The target is a DUF1493 family protein from unclassified Duganella, possibly a single domain of it.

Target sequence: MKNYIWNELENFVRKEVGVFPAKILKRDTSLEDDLDVTGDDSDIFMEKFFGHFQVNVGDFDIDRYFSGEGGGLLGMLTKAILLKNAGKPNKIPLTLGMLEKAIVLKIWDTKQIESGI

Starting nanobody binder, numbered sequentially along the chain: QVQLVESGGGSVQAGGSLRLSCAASGSTISTYTMAWFRQAPGKGREGVAVIRHKALADDAVKGRFTISQDNAKNTLYLQMNSLKPEDTAMYYCAAGPRSRRLGLPDNPDLVDYWGQGTQVTVSS

The two are predicted to dock like this:
């Protein structure tokens, strides 16, 4: 079961994202940091992911995992102030392993997906 | 429509550098996903580097090759450092649709316009 799901997920990611042939995809591969899936592309990718694998969107919050486009100088200043005051970044890397877990669960349940990798 | 003309190729000894240029006309390259492909003898065309949200390069050339573009000059560049004999190939400038930027490095069939190519030969 897991090997079948992983193979289908890897094929989907290679097709939808476009991955250089030599790149090895692993469960800890990050969509944004490693594969440059960000901005409007992240919305498109996640919509296709949920539809293709018939995964209920659940409590998925795209802003939890992906950086928005910068809002010019004001947006950058606002983000810098929030990071300084909060102490740590809010962004959590969304990995392929998390996508695989969502397929197994058939729903995006943030608590389960982010717990116990 | 869009014409892509590569230049800057040539012969160089291993460890050397070359800078490839791709001058575009007929449309602005900022409206396309721009990439460099290469084709060694007896092989198919393979993606080398692409500009998506950021510049990306194949692992075989990462750290040695840098893709960039100058929208004011309508020109795409590939800076090639620490060249190796295995980098010997015909190098092609490529323009693909921005609406399909995902997938371009894997799929030369998504390329709308190709340049004529410029030969790079790296001797040992």
């Amino acid at each position: 079961m897991k090997n079948y799901i992983w193979n289908e997920l890897e094929n989907f990611v290679r097709k939808e994202v476009g991955v250089f042939p030599a790149k090895i995809l692993k469960r800890d591969t990050s969509l944004e940091d490693d594969l440059d899936v960000t901005g409007d592309d992240s919305d498109i990718f996640m919509e296709k992911f949920f539809g293709h694998f018939q995964v209920n969107v659940g409590d998925f919050d795209i802003d939890r995992y992906f950086s928005g486009e910068g809002g010019g100088l004001l947006g950058m200043l606002t983000k810098a102030i929030l990071l300084k005051n909060a102490g740590k970044p809010n962004k959590i890397p969304l990995t392929l392993g998390m996508l695989e877990k969502a397929i197994v669960l058939k729903i995006w349940d943030t608590k389960q997906i982010e717990s116990g990798i | 429509q869009v014409q892509l003309v590569e230049s800057g190729g040539g012969s160089v000894q291993a460890g050397g550098s070359l800078r490839l240029s791709c001058a575009a006309s007929g449309s602005t390259i900022s409206t396309y996903t721009m990439a460099w492909f290469r084709q060694a003898p007896g092989k198919g065309r393979e993606g080398v580097a692409v500009i998506r949200h950021k510049a990306l390069a194949d692992d075989a050339v990462k750290g040695r090759f840098t893709i960039s573009q100058d929208n004011a000059k309508n020109t795409l560049y590939l800076q090639m450092n620490s060249l190796k004999p295995e980098d010997t190939a015909m190098y092609y400038c490529a323009a693909g649709p921005r609406s399909r930027r995902l997938g371009l490095p894997d799929n030369p069939d998504l390329v709308d316009y190709w340049g004529q190519g410029t030969q790079v030969t790296v001797s040992s």

All structures and binding effects reported here come from prediction rather than measurement.

The first candidate combines V50→I in the binder's CDR2 with P105→G in CDR3. As far as binding the target goes, the pair is predicted to be detrimental. Isoleucine adds bulk and glycine frees the backbone, but neither the start nor the variant docks reliably, so contacts cannot explain the result. The start remains the parent sequence.

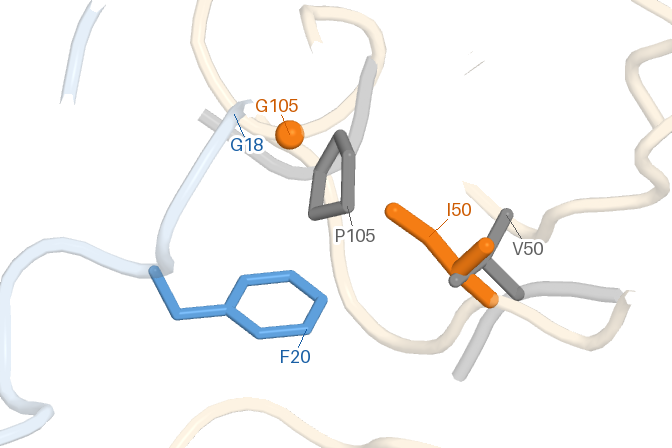
P105→G and V50→I with target G18 and F20, showing old side chains in gray, new ones in orange and target residues in blue. Each close-up shows one of several predicted models, with close polar atoms joined by dashes; the text counts only contacts that most of the models share.

According to the prediction, the variant with D58→L in CDR2 and L102→T in CDR3 binds worse than the parent sequence. One replacement removes a charge, and the other makes a hydrophobic side chain smaller and more polar. The binding mode stays uncertain, and neither is kept.

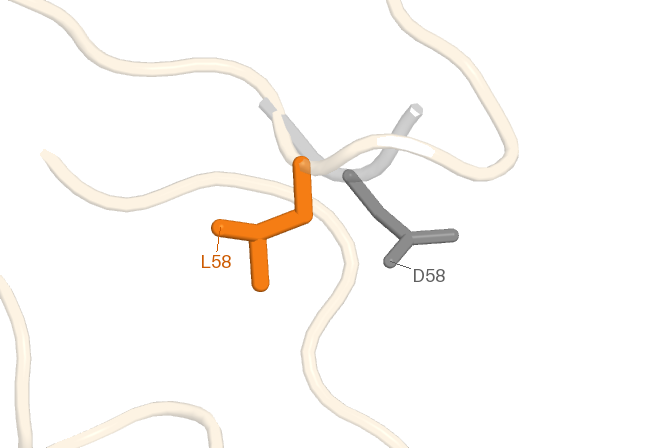
D58→L, with the old binder overlaid on the new pose and no target residue near enough to draw.

Binding under K54→R in CDR2, together with P105→G, is predicted to improve. A defined pose emerges in which R54 forms a salt bridge with target D36, while G105 grazes target G18 and F20. Arginine's broad guanidinium group suits a carboxylate and may anchor the loop, although its effect is not isolated. This candidate becomes the parent sequence.

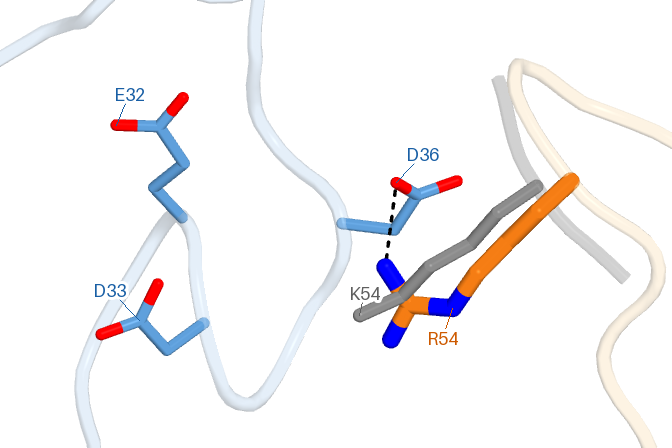
K54→R with target E32, D33 and D36.

The replacements L56→N in CDR2 and R101→H in CDR3 are predicted to be strongly detrimental. In the parent sequence, L56 rests against target D36 and R101 lightly contacts target D41, whereas the variant has no dependable pose. Losing leucine's packing surface or the positive charge near an aspartate could be responsible. Both are discarded.

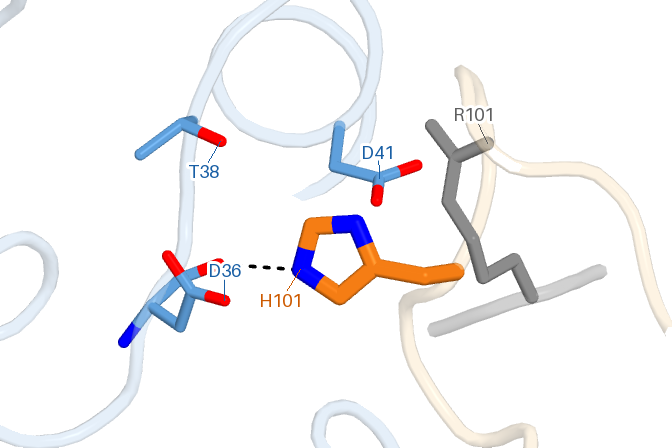
R101→H with target D36, T38 and D41.

The variant carrying R54→K and G105→I is predicted to bind far worse and is dropped. Its placement on the target becomes uncertain. Lysine keeps the charge but may not reproduce arginine's bridge to target D36, and a branched isoleucine may crowd target G18 and F20.

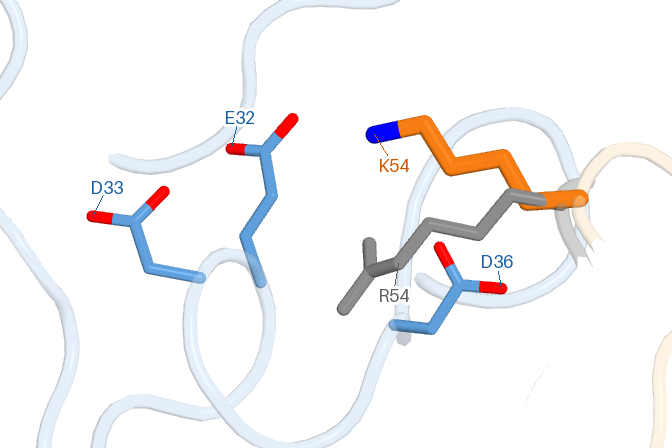
R54→K with target E32, D33 and D36, the variant overlaid on the earlier pose.

Modelled binding under D59→S in CDR2 and G103→D in CDR3 is severely impaired. Before the change, D59 lies against target A22, and the G103 backbone hydrogen-bonds to the backbone of target E16 and V17. Afterward, no reliable pose remains. An aspartate may obstruct that close approach and bring negative charge near target E16. The parent sequence stands.

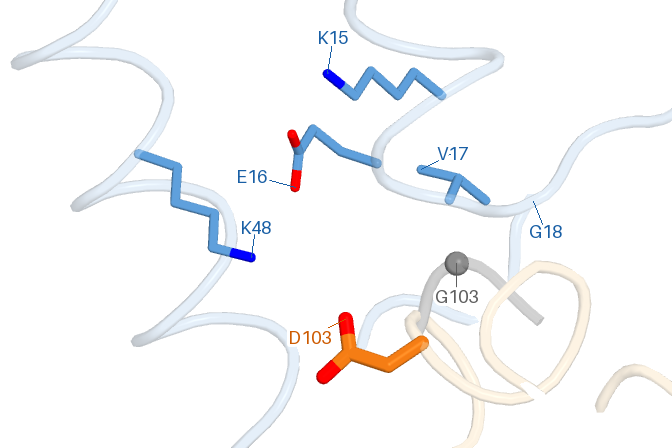
G103→D with target K15, E16, V17, G18 and K48.

For predicted binding, T33→V in CDR1 combined with D106→N in CDR3 is highly beneficial. Binder position 33 has no consistent target contact in either form. N106 keeps the aspartate's backbone hydrogen bond with target G18 and its contacts with F20 and P21, while adding packing against target G18 and V19 and a hydrogen bond to the V19 backbone. Unlike a carboxylate, the amide can donate a hydrogen bond, which plausibly contributes to the gain. R54 loses packing against target D36, as does L102 against target V37. Both replacements enter the parent sequence.

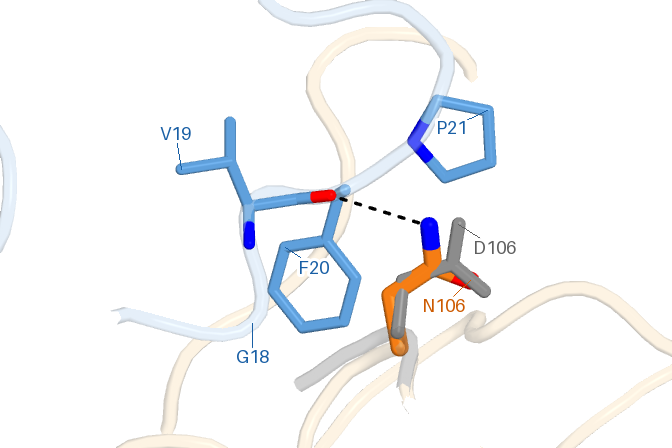
D106→N with target G18, V19, F20 and P21.

According to the prediction, the G105→R and N106→V variant binds far worse than the parent sequence. It cannot be placed with confidence and is rejected. Valine lacks the amide for bonding to the backbone of target V19, and arginine adds considerable bulk beside target G18 and F20.

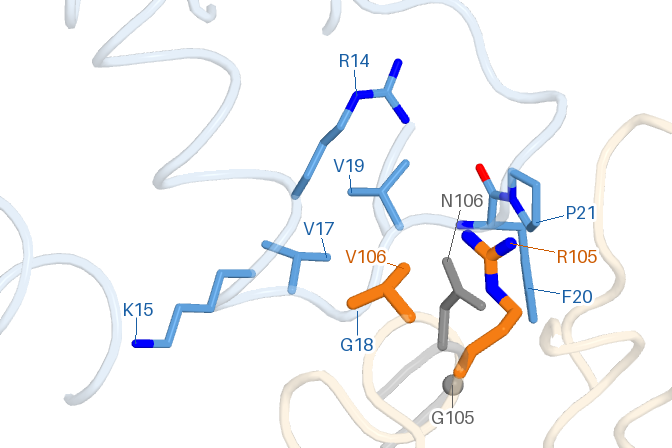
N106→V and G105→R with target R14, K15, V17, G18, V19, F20 and P21, the variant overlaid on the earlier pose.

Binding under the CDR2 replacements A57→V and D59→L is predicted to be severely impaired. The original A57 brushes target F20, and D59 brushes target A22 and K23. With larger hydrophobic residues here the pose becomes unreliable, perhaps through crowding or loss of the negative charge near target K23. Neither is retained.

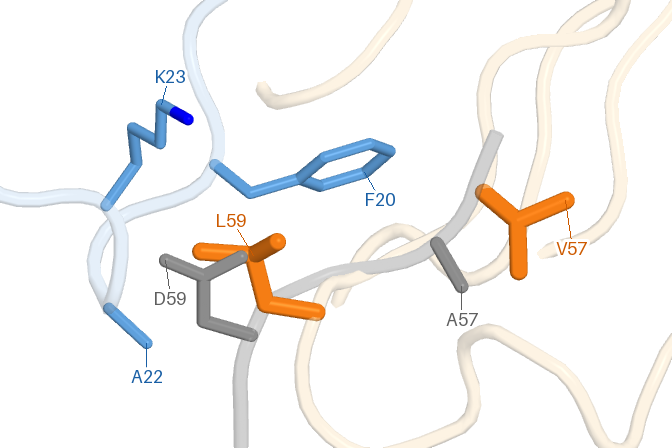
D59→L and A57→V with target F20, A22 and K23.

The CDR3 pair L102→I and G105→E is computed to be strongly detrimental and is not adopted. L102 sits against target V17, D41 and F45, but I102 keeps only D41, suggesting that isoleucine's branching fits this hydrophobic patch poorly. E105 presses more closely on target G18 and F20, and R54 gains a hydrogen bond to the backbone of target D33. However, R52 loses its hydrogen bond to the backbone of target V17, and N106 loses both its packing against target G18 and its bond to V19.

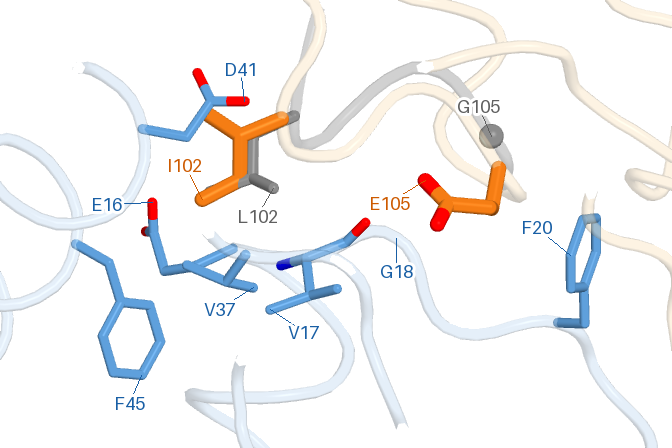
L102→I and G105→E with target E16, V17, G18, F20, V37, D41 and F45.

The variant with A57→S and G105→N is predicted to bind far worse. Serine, like alanine, only skims target F20. N105 makes fuller contact with target G18 and F20, but neighboring N106 no longer packs against target V19 and F20. A side chain at binder position 105 thus seems to compete with N106, and the parent sequence is unchanged.

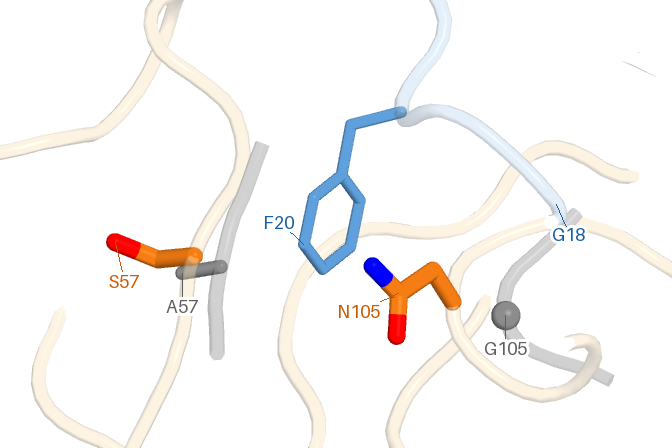
G105→N and A57→S with target G18 and F20.

Predicted binding under G103→Y and G105→T is severely impaired. In the parent sequence, G103 passes lightly along target K15 through G18, and G105 along G18 and F20. The variant has no well-defined pose, possibly because this stretch of CDR3 needs glycine's small size or backbone freedom. It is set aside.

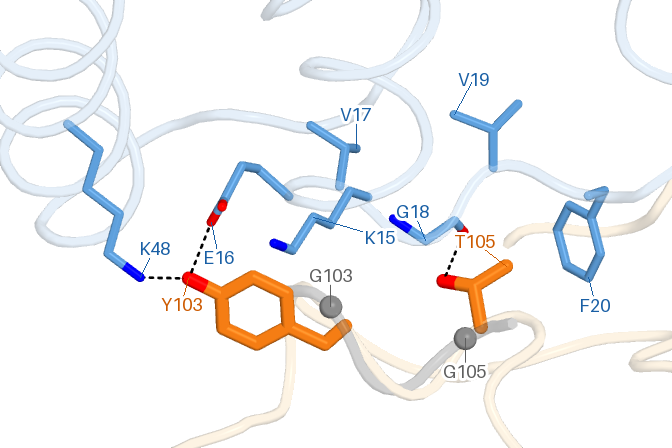
G103→Y and G105→T with target K15, E16, V17, G18, V19, F20 and K48.

As far as binding goes, R52→K in CDR2 with G105→R is predicted to be highly detrimental. R52 hydrogen-bonds to the backbone of target V17 and L35 and forms a salt bridge with D36, whereas K52 pairs with target D41 instead. R105 lies against target G18 and F20 and bonds to the L35 backbone, while binder V50 loses contact with target F20. These new contacts apparently do not make up for arginine's network at binder position 52, and the candidate is rejected.

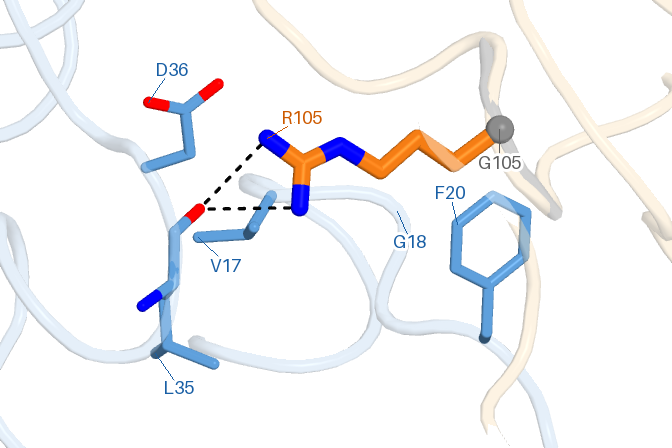
G105→R with target V17, G18, F20, L35 and D36.

According to the prediction, the variant with V50→I and the CDR3 replacement P97→L binds better than the parent sequence. I50 contacts target F20 as valine does, offering more hydrophobic surface, while binder position 97 makes no steady contact before or after. R54 gains a hydrogen bond to the backbone of target D33, and L102 adds packing against target V37 and I44, suggesting that the loops settle differently. V50→I also appears in the less favorable first candidate, so its value may depend on context. Both replacements are carried forward.

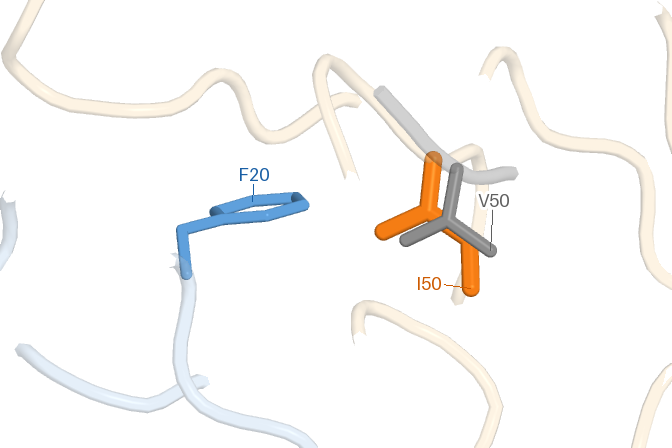
V50→I with target F20.

Binding under R54→K and N106→D is predicted to be impaired. K54 still touches target D36 and makes a backbone hydrogen bond to it, but lacks arginine's salt bridge and its bond to the target D33 backbone. D106 keeps the backbone pairing with target G18 yet loses the packing there and the hydrogen bond to V19. Either loss could matter, and the parent sequence stays.

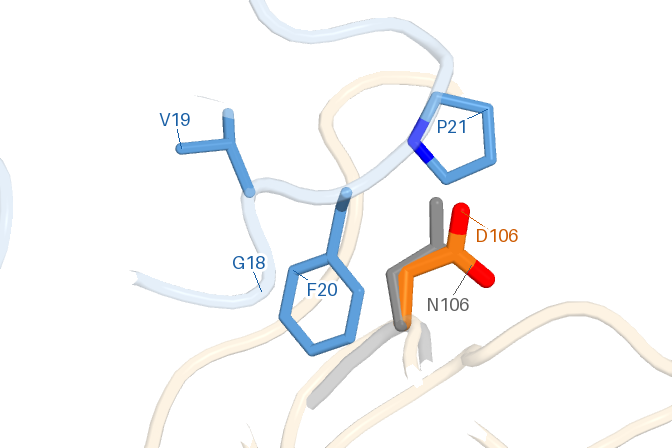
N106→D with target G18, V19, F20 and P21.

Pairing A57→S with N106→D is also detrimental to modelled binding. S57 retains a marginal contact with target F20, and D106 again gives up packing against target G18 and the bond to V19. R54 gains a backbone hydrogen bond to target D36, while L102 loses contact with target V17. The recurring loss supports a role for the amide at binder position 106. Neither replacement is kept.

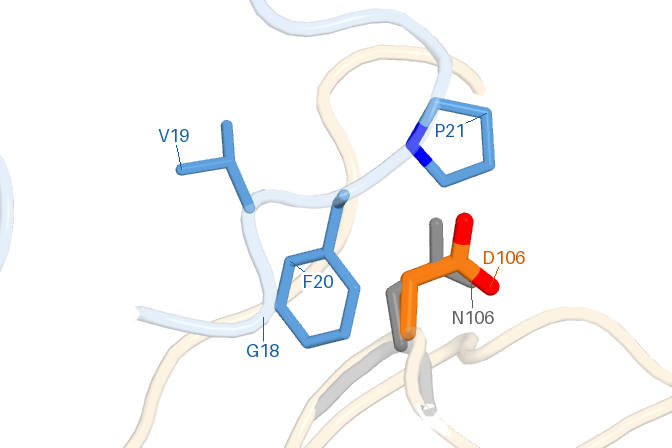
N106→D with target G18, V19, F20 and P21.

The D58→V and N106→L variant is predicted to bind far worse and is discarded. In the parent sequence, D58 lies against target F20 and A22 and hydrogen-bonds to the A22 backbone, while N106 bonds to the same target loop. Hydrophobic side chains cannot form such bonds, which may explain why no reliable pose is found.

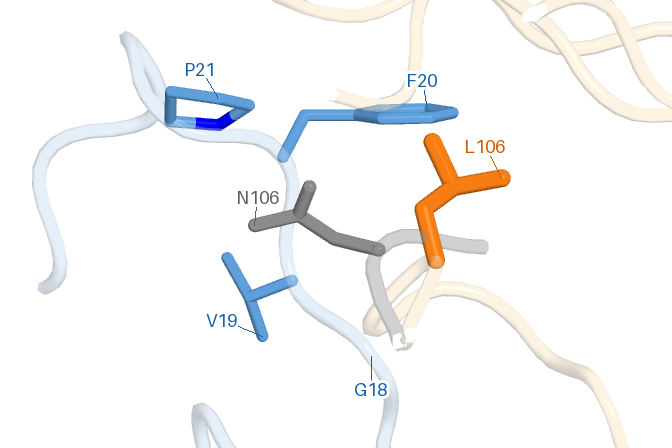
N106→L with target G18, V19, F20 and P21, the variant overlaid on the earlier pose.

Binding under I50→V and R54→K is computed to be impaired. V50 still meets target F20, and binder L56 gains contact with it, but L102 loses target I44. K54 rests against target D36 without the salt bridge or the bond to the target D33 backbone, consistent with a preference for arginine over charge alone. The parent sequence is retained.

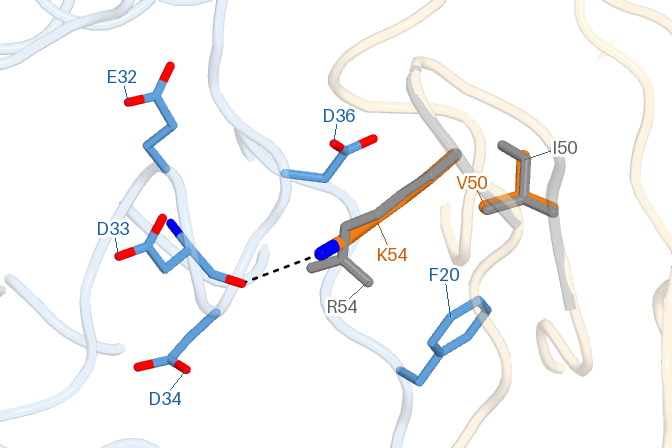
R54→K and I50→V with target F20, E32, D33, D34 and D36.

The best design overall carries T33→V, V50→I, K54→R, P97→L, P105→G and D106→N. It is predicted to bind far better than the start, with a confidently modelled interface.

Final sequence: QVQLVESGGGSVQAGGSLRLSCAASGSTISTYVMAWFRQAPGKGREGVAIIRHRALADDAVKGRFTISQDNAKNTLYLQMNSLKPEDTAMYYCAAGLRSRRLGLGNNPDLVDYWGQGTQVTVSS

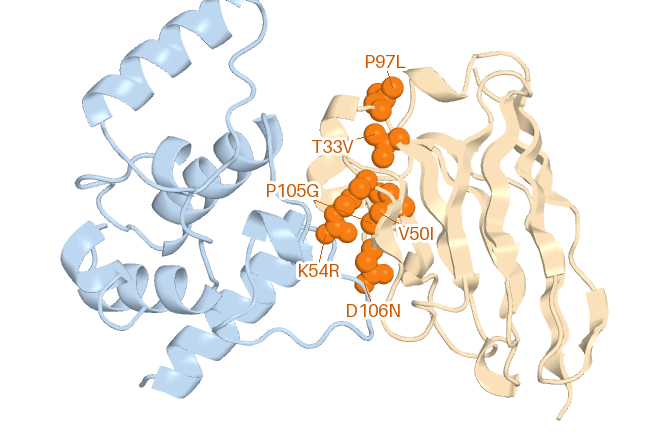
The final complex, with the target in pale blue, the binder in pale orange and side chains that differ from the start as orange spheres.

The predictions favor a binder that engages three features of this target, though the paired replacements leave individual contributions uncertain. At the acidic surface, they favor arginine at binder positions 52 and 54, which bond to the target backbone around D33 to D36, with R54 bridging to D36. Binder H53 and L56 also contact target D36, and R101 pairs with target D41. At the hydrophobic patch of target V17, V37, I44 and F45, they favor leucine at binder position 102. Along the target loop from G18 to K23, they favor I50 against F20, with N106 and D58 hydrogen-bonding to the exposed backbone and D59 beside A22 and K23.

The predictions argue against lysine at binder position 52 or 54, aspartate at 106, and hydrophobic residues at 58 or 106. They also favor keeping glycine at binder positions 103 and 105, where added side chains accompany large predicted losses even when they make new contacts.